Engineer: The site on this ANTAR domain-containing protein from Blastococcus mixes oily side chains with charged ones, across helix and loop. How does a nanobody cover the first kind while accommodating the second?

Target: MVDPTGASEDEVAQLRRELGMVTRQAAHLERALASNRRIGVAVGIVMERHKVTADDAFGVLVKLSMERNEKLRDVAERIVGTGELPRPG

Starting nanobody: QVQLQESGGGLVQPGGSLRLSCAASGSITDSSAIGWYRQAPGKQRELVAAIYLPGNTLYADSVKGRFTISRDNAKNTVYLQMNSLKPEDTAVYYCTAQDFVEDEFYWGQGTQVTVSS

Structure prediction before any mutation:
Amino acid sequence: MVDPTGASEDEVAQLRRELGMVTRQAAHLERALASNRRIGVAVGIVMERHKVTADDAFGVLVKLSMERNEKLRDVAERIVGTGELPRPG
Amino acid sequence: QVQLQESGGGLVQPGGSLRLSCAASGSITDSSAIGWYRQAPGKQRELVAAIYLPGNTLYADSVKGRFTISRDNAKNTVYLQMNSLKPEDTAVYYCTAQDFVEDEFYWGQGTQVTVSS
């Protein structure tokens, strides 16, 4: 452990776990975008329409997908194909 | 292949609490949304709560503040803590997972929750 403020090994371990979680989240998003360009386009549409980050826009897609019992790719394809966000349910 | 096993359902009085568990097998944890749907008699199945990526959660408006979803990565298990239960919460609760990489939905068998005086 190296820390001029005297942080404990527990604090370092917690920060490392948090970094690992954020890194895995980023990797999941990158794979989703790389494997399906239409998901990426849908994320961009939501980002612009709601003025939110990519992570927040992805969350909107996941919410719609889970609420409607539709695959994430199908939700994205509908958004891209119509240019509109799904109506509130 | 992913299999989901629910447990924790039962009969409870209004205002009571239950905790549902969903144990997942296979490699579904990091690239999936895992959550809970419920279906009451004569009604459509509805999303209750879901958790995706470490720390992101979703809740139906009707359960916000009363239900909490959490994940234990070591056990590959997702929990739904249900507090302040109401008769309207009576339903069969299904664990579900969507794997975003394989583009697949998986469903458990369901567990009955009954809230009655």

Analyst: The structures and binding effects here may be plausible, but all are computed, not measured. Numbering runs sequentially along each chain, without an antibody scheme. The target offers nonpolar Phe58, Val62, Met66 and Leu72 among charged Lys63, Glu67, Glu70, Lys71 and Arg73. Every swap is on the binder, and the starting nanobody is our first working design.

Engineer: The first round changes Asp30 to Pro in CDR1, where the aspartate has no steady target contact. What is the expected effect on binding?

Analyst: Essentially none is expected, so the swap is not kept. Proline makes no steady contact either, which probably explains the tie.

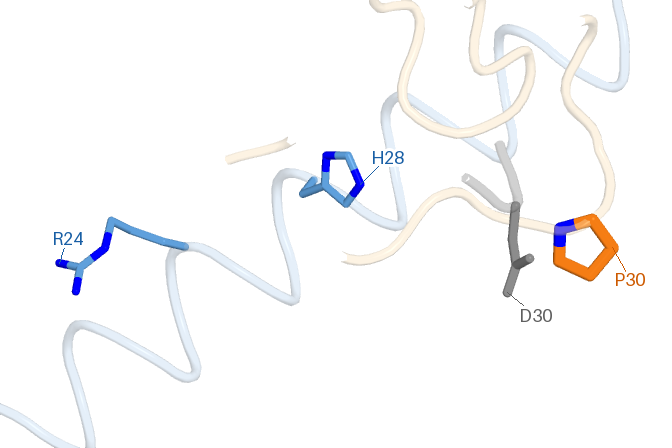
Asp30 to Pro near target Arg24 and His28, with the old side chain gray, the new one orange and target residues blue. The close-ups each come from a single predicted structure, whose polar contacts are dashed; the discussion ignores those that don't recur across predictions.

Engineer: Leu58 to Glu, in CDR2. The leucine rests against target Val62 and Lys63. Does the variant retain, exceed or fall short of the working design's predicted binding?

Analyst: It falls short in the prediction, and its placement on the target is uncertain. Glutamate could in principle pair with lysine, but losing a nonpolar surface probably matters more.

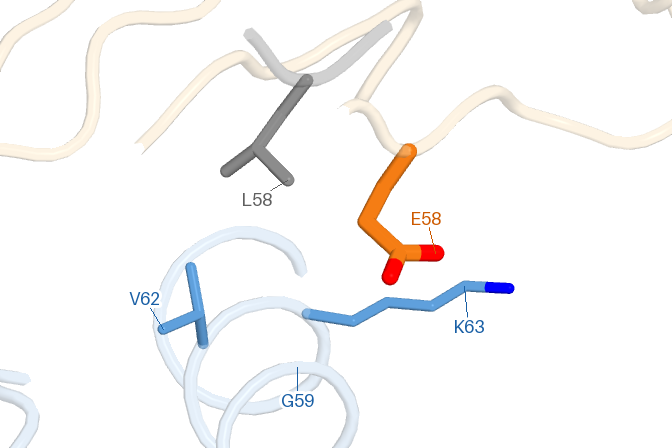
Leu58 to Glu, with target Gly59, Val62 and Lys63.

Engineer: Gln98 to Leu with Glu102 to Arg, both in CDR3. Gln98 lies against target Lys71 and hydrogen-bonds to Ser65 and the Leu72 backbone; Glu102 has no steady partner. How do you rate the pair?

Analyst: Predicted to be beneficial, and this becomes the working design. Leu98 packs against target Met66 and Leu72, while Arg102 only grazes Arg73. Binder Asp103 trades its hydrogen bond with target Lys71 for bonds to the Leu72 and Arg73 backbone, though binder Tyr52 and Leu58 lose some packing. Covering oily surface plausibly helps, but neither swap can take the credit alone.

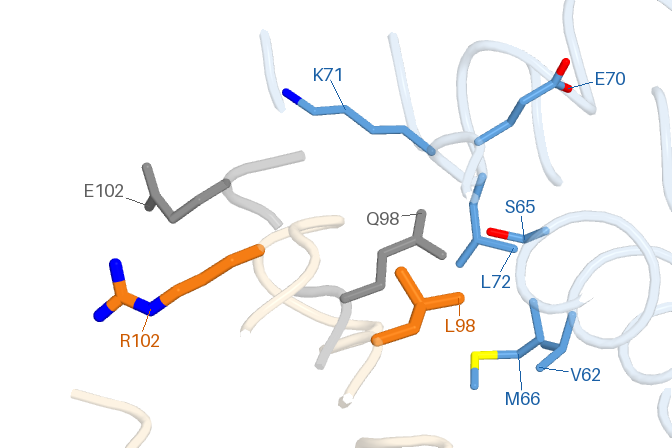
Gln98 to Leu and Glu102 to Arg, with target Ser65, Met66, Lys71 and Leu72.

Engineer: Leu53 to Glu, in CDR2, where the leucine touches target Gly59. Is that likely to harm binding?

Analyst: No, it is predicted to be neutral, and the working design stands. Glu53 finds no steady partner, so the leucine's contact seems dispensable.

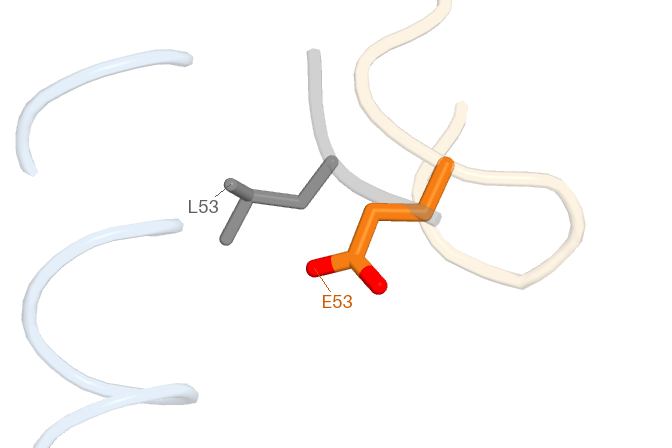
Leu53 to Glu, with no target residue close enough to be drawn.

Engineer: Leu98 to Lys, replacing the side chain against target Met66 and Leu72. True or false: this would outperform the working design.

Analyst: False, it is predicted to underperform. Lysine reaches the same residues, but binder Phe105 loses contact with Met66. A charge is probably unwelcome on this oily patch.

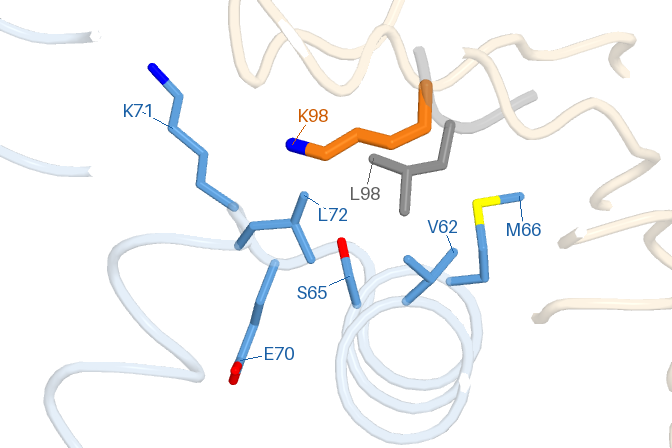
Leu98 to Lys, with target Ser65, Met66, Lys71 and Leu72.

Engineer: Gly35 to Gln, in CDR1. The glycine just brushes target Met66. Does the variant have less predicted affinity?

Analyst: Yes, far less is predicted. Gln35 does pack against Met66, but binder Leu47 loses target Glu67, and binder Glu104 loses its salt bridge to target Lys71. The added bulk seems to shift the interface.

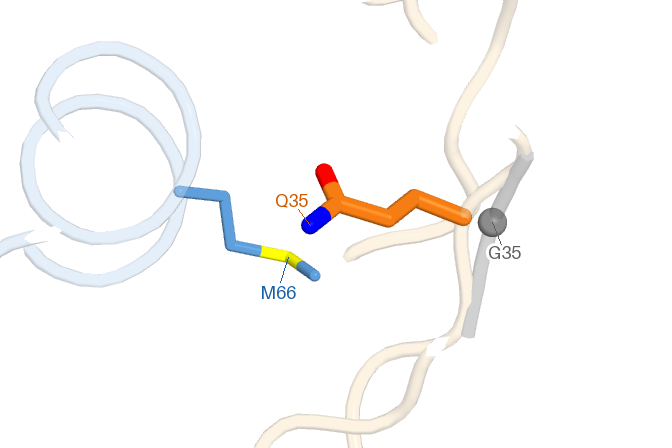
Gly35 to Gln, with target Met66.

Engineer: Gly35 to Leu, then, putting a nonpolar side chain beside that same methionine. What should we expect?

Analyst: Binding is expected to drop sharply, and no reliable pose emerges. Polar and oily replacements both fare badly, suggesting that glycine leaves room Met66 needs.

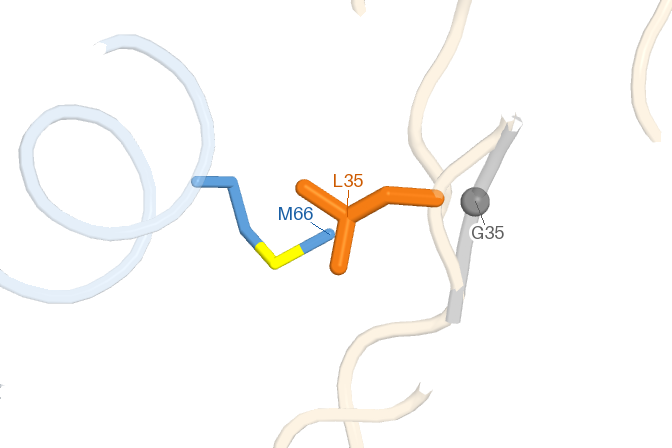
Gly35 to Leu, with target Met66.

Engineer: Leu98 to Pro with Phe105 to Tyr, in CDR3. Leu98 covers target Met66 and Leu72; Phe105 lies against Met66, Asn69 and Glu70. Where does this stand against the working design?

Analyst: Its predicted binding falls far short. Tyr105 hydrogen-bonds to target Ser65 and the Met66 backbone, but Pro98 has no steady contact. Proline may distort the loop as well as give up packing, though the two effects can't be separated from the tyrosine's.

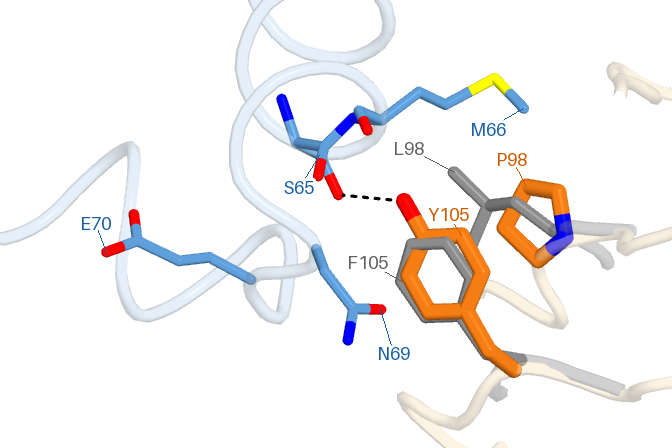
Leu98 to Pro and Phe105 to Tyr, with target Ser65, Met66, Asn69 and Glu70.

Engineer: Phe105 to Val alone, replacing that ring against target Met66, Asn69 and Glu70. Your rating?

Analyst: Very harmful, by the prediction. Valine hardly reaches Asn69, binder Ala33 loses Met66, and the Glu104 salt bridge goes. Valine is probably too small to span this surface.

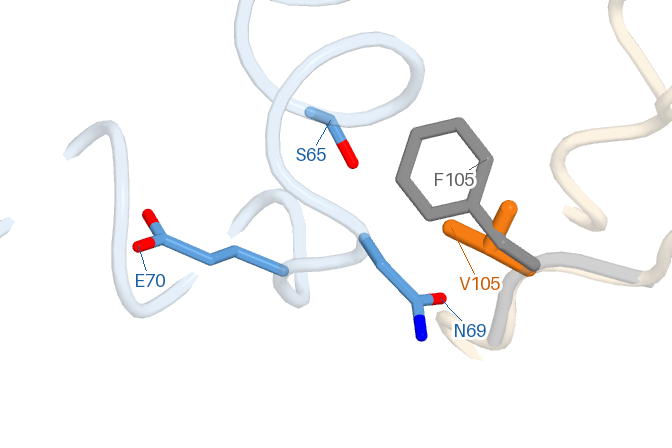
Phe105 to Val, with target Ser65, Asn69 and Glu70.

Engineer: Leu98 to Arg, again at the contact with target Met66 and Leu72. Is it likely to hurt?

Analyst: Yes, it is predicted to weaken binding. Arginine keeps Met66 and hydrogen-bonds to target Asn69, but leaves Leu72. As with lysine, binder Phe105 comes off Met66, reinforcing the inference that positive charge fits poorly here.

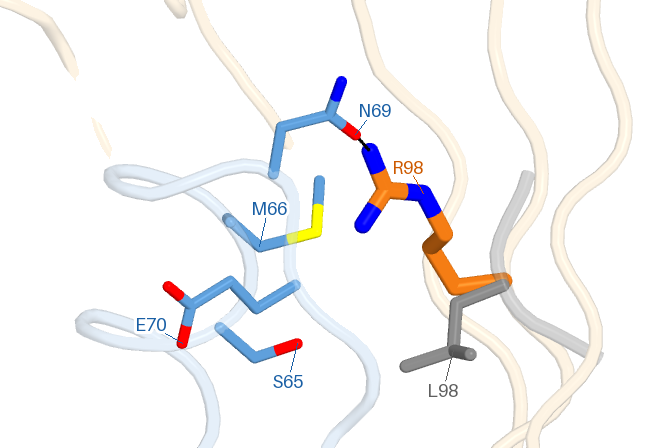
Leu98 to Arg, with target Ser65, Met66, Asn69 and Glu70.

Engineer: Leu98 to Trp with Asp103 to Val. Leu98 sits on target Met66 and Leu72. Asp103 packs along target Lys71 to Arg73, bonds to the backbone there and forms a salt bridge with Arg73. True or false: the variant would come out ahead.

Analyst: False, it is predicted to trail badly, with no dependable pose. Tryptophan may be too bulky, and valine can't supply the aspartate's polar bonds. Either or both could be responsible.

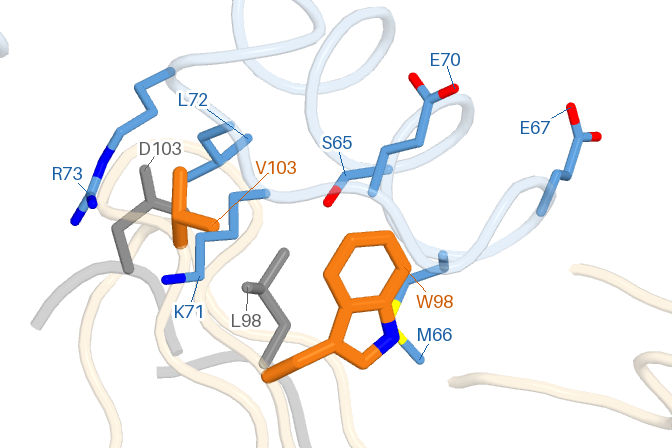
Leu98 to Trp and Asp103 to Val, with target Met66, Lys71, Leu72 and Arg73.

Engineer: Leu53 to Ile with Asp103 to Thr. Leu53 touches target Gly59, and Asp103 holds the Leu72 backbone and Arg73. Is less affinity expected?

Analyst: Yes, less is expected. Ile53 only skims target Gln25. Thr103 hydrogen-bonds to Arg73, but the salt bridge and backbone bonds are gone. Since position 53 tolerates glutamate, I suspect the threonine, though it isn't isolated.

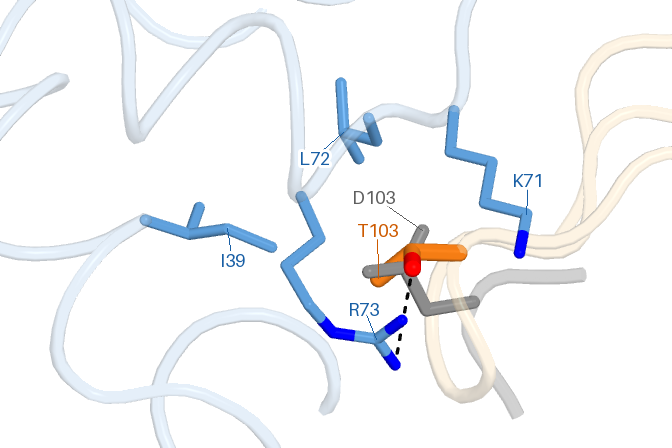
Asp103 to Thr, with target Lys71, Leu72 and Arg73.

Engineer: Ala33 to Ile, in CDR1, with Phe105 to Leu. Both old residues touch target Met66, and Phe105 also meets Asn69 and Glu70. What is the expected effect?

Analyst: A large loss of binding is expected, and the pose is too uncertain to read contacts from. Isoleucine might crowd Met66, while leucine lacks the ring's broad face, but the blame can't be assigned.

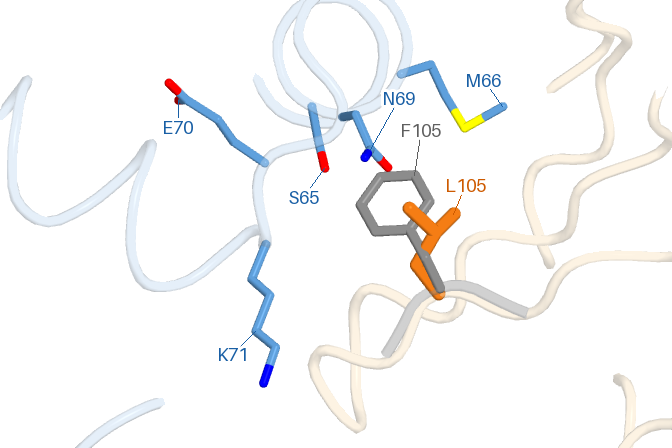
Phe105 to Leu, with target Met66, Asn69 and Glu70.

Engineer: Leu58 to Phe. In the working design, this leucine lies against target Lys63 and Glu67. Does the variant keep, beat or trail its predicted binding?

Analyst: It roughly retains it in the prediction, so leucine stays. The ring packs against Lys63 alone. Taken with the glutamate result, this suggests nonpolar character matters more here than exact shape.

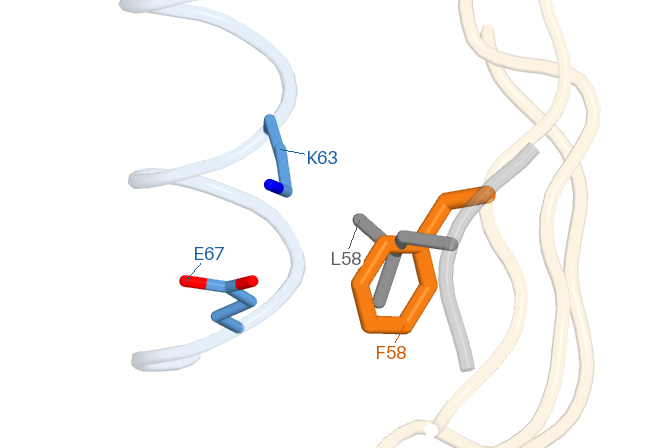
Binder Leu58 to Phe, with target Lys63 and Glu67.

Engineer: Phe100 to Tyr with Asp103 to Ser, in CDR3. Phe100 covers target Phe58 and Val62, while Asp103 bonds to Leu72 and Arg73. How do they rate?

Analyst: Predicted to be very harmful. Tyr100 keeps that packing and reaches Leu72. Ser103 bonds to the Arg73 backbone but has no salt bridge. The missing charge fits the other results at 103, although the tyrosine's hydroxyl could also carry a cost.

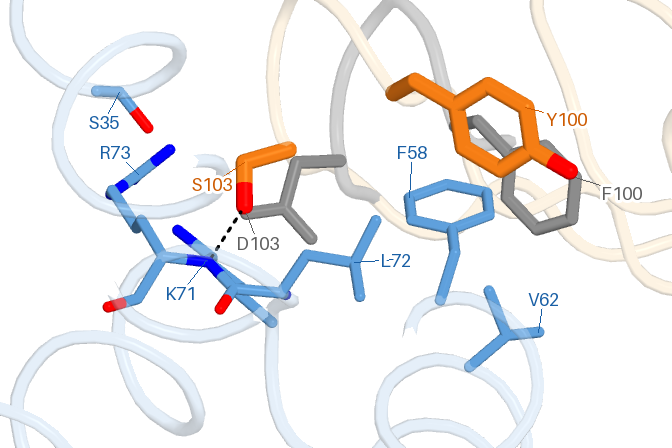
Phe100 to Tyr and Asp103 to Ser, with target Phe58, Val62, Leu72 and Arg73.

Engineer: Ala50 to Ser, in CDR2. The alanine makes only glancing contact with target Met66. Is this likely to be harmful?

Analyst: No, it is predicted to be beneficial, and it joins the working design. Ser50 packs against Met66, and binder Tyr52 regains target Phe58. Binder Asp103 loses packing on Arg73 but keeps the salt bridge. Serine forms no hydrogen bond to the target, so a slightly snugger fit is the likeliest reason.

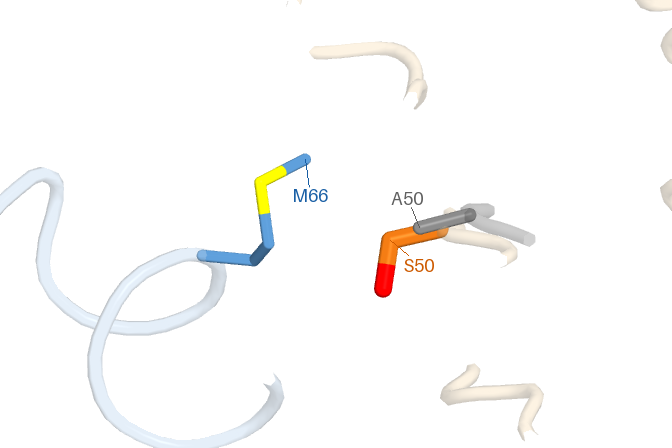
Ala50 to Ser, with target Met66.

Engineer: Asn56 to Arg, in CDR2, where the asparagine lightly brushes target Lys63. True or false: this would beat the new working design.

Analyst: False, it is predicted to bind less well. Arg56 forms a salt bridge with target Asp56, so the contacts don't explain the loss.

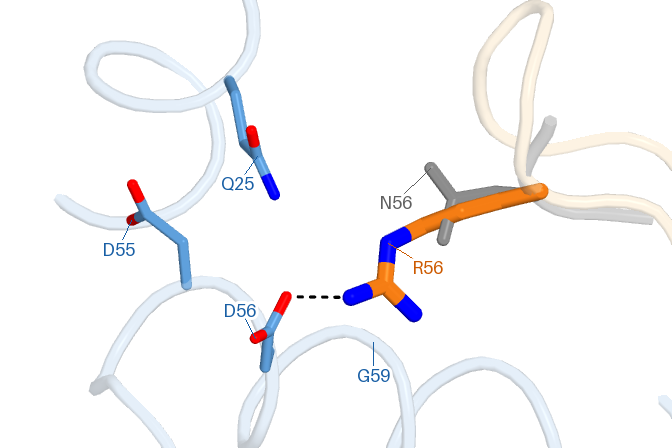
Binder Asn56 to Arg, with target Gln25, Asp55, Asp56 and Gly59.

Engineer: Tyr52 to Val, in CDR2, with Phe105 to His. Tyr52 spans target Phe58, Gly59 and Val62; Phe105 covers Met66, Asn69 and Glu70. Does predicted affinity fall?

Analyst: Yes, it is predicted to fall steeply. Val52 holds only Val62. His105 keeps the ring's contacts and adds hydrogen bonds to target Ser65 and the Glu70 backbone. Those evidently don't compensate for the pair's costs, probably in nonpolar coverage.

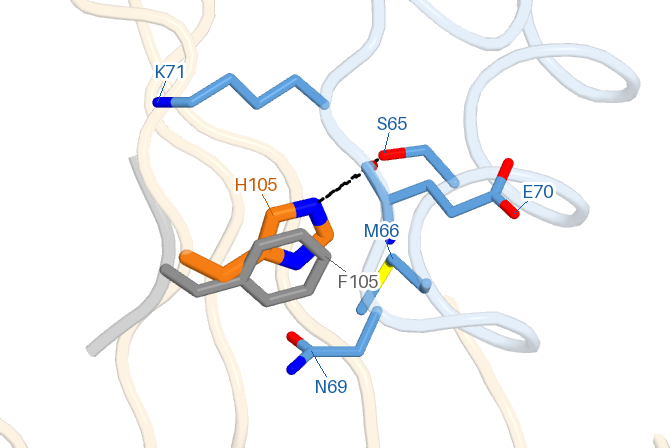
Phe105 to His, with target Ser65, Met66, Asn69 and Glu70.

Engineer: Tyr52 to Val by itself, replacing the ring over target Phe58, Gly59 and Val62. What do you expect?

Analyst: It is expected to diminish binding, though less than the pair does. Valine scarcely reaches Val62, so it seems too short for this helix face. The difference suggests that His105 carries a cost of its own.

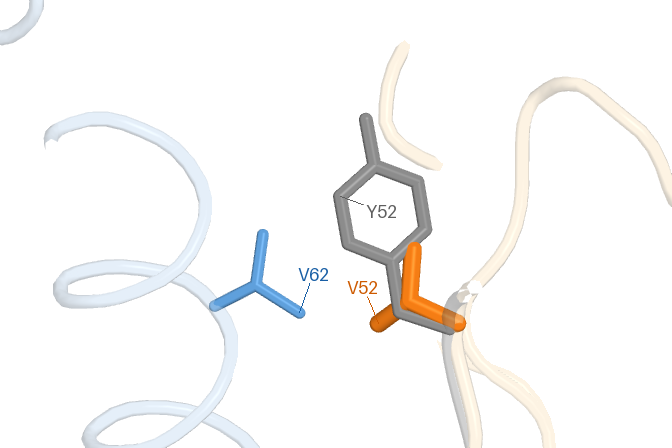
Tyr52 to Val, with target Val62.

Engineer: Which design comes out best overall?

Analyst: The one carrying Ala50 to Ser, Gln98 to Leu and Glu102 to Arg. It is predicted to bind far better than the start, with moderate confidence in the modelled interface.

Final nanobody: QVQLQESGGGLVQPGGSLRLSCAASGSITDSSAIGWYRQAPGKQRELVASIYLPGNTLYADSVKGRFTISRDNAKNTVYLQMNSLKPEDTAVYYCTALDFVRDEFYWGQGTQVTVSS

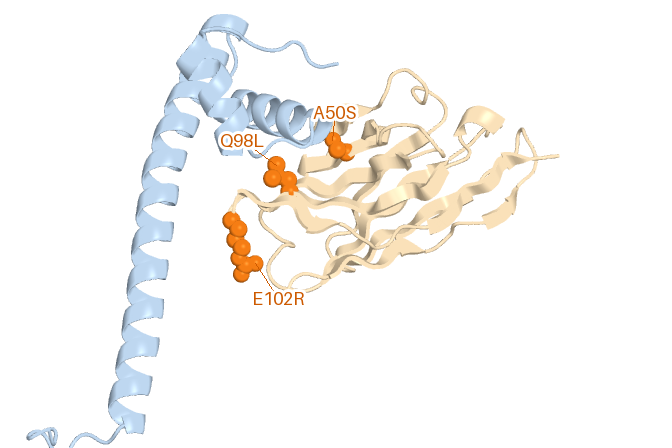
The whole final complex, with the target pale blue, the binder pale orange and side chains that differ from the start as orange spheres.

Engineer: So what does this target want from a binder?

Analyst: The predictions favor a close fit around target Met66: nonpolar Leu98 and Phe105, framework Leu47, small Ala33 and Ser50, and glycine at 35. Framework Tyr37 bonds to the neighboring target backbone. Binder Tyr52 and Phe100 lay aromatic rings over target Phe58 and Val62, and binder position 58 suits leucine or phenylalanine.

At the target's loop, they favor acidic Asp103 against Arg73, although every swap at 103 comes paired with another, while binder Glu104 meets Lys71. Positions 30 and 53 look tolerant.

They argue against bulk at 35, positive charge at 98, glutamate at 58, arginine at 56, and shrinking the rings at 52 or 105. Here, a new hydrogen bond or salt bridge does not by itself improve predicted binding.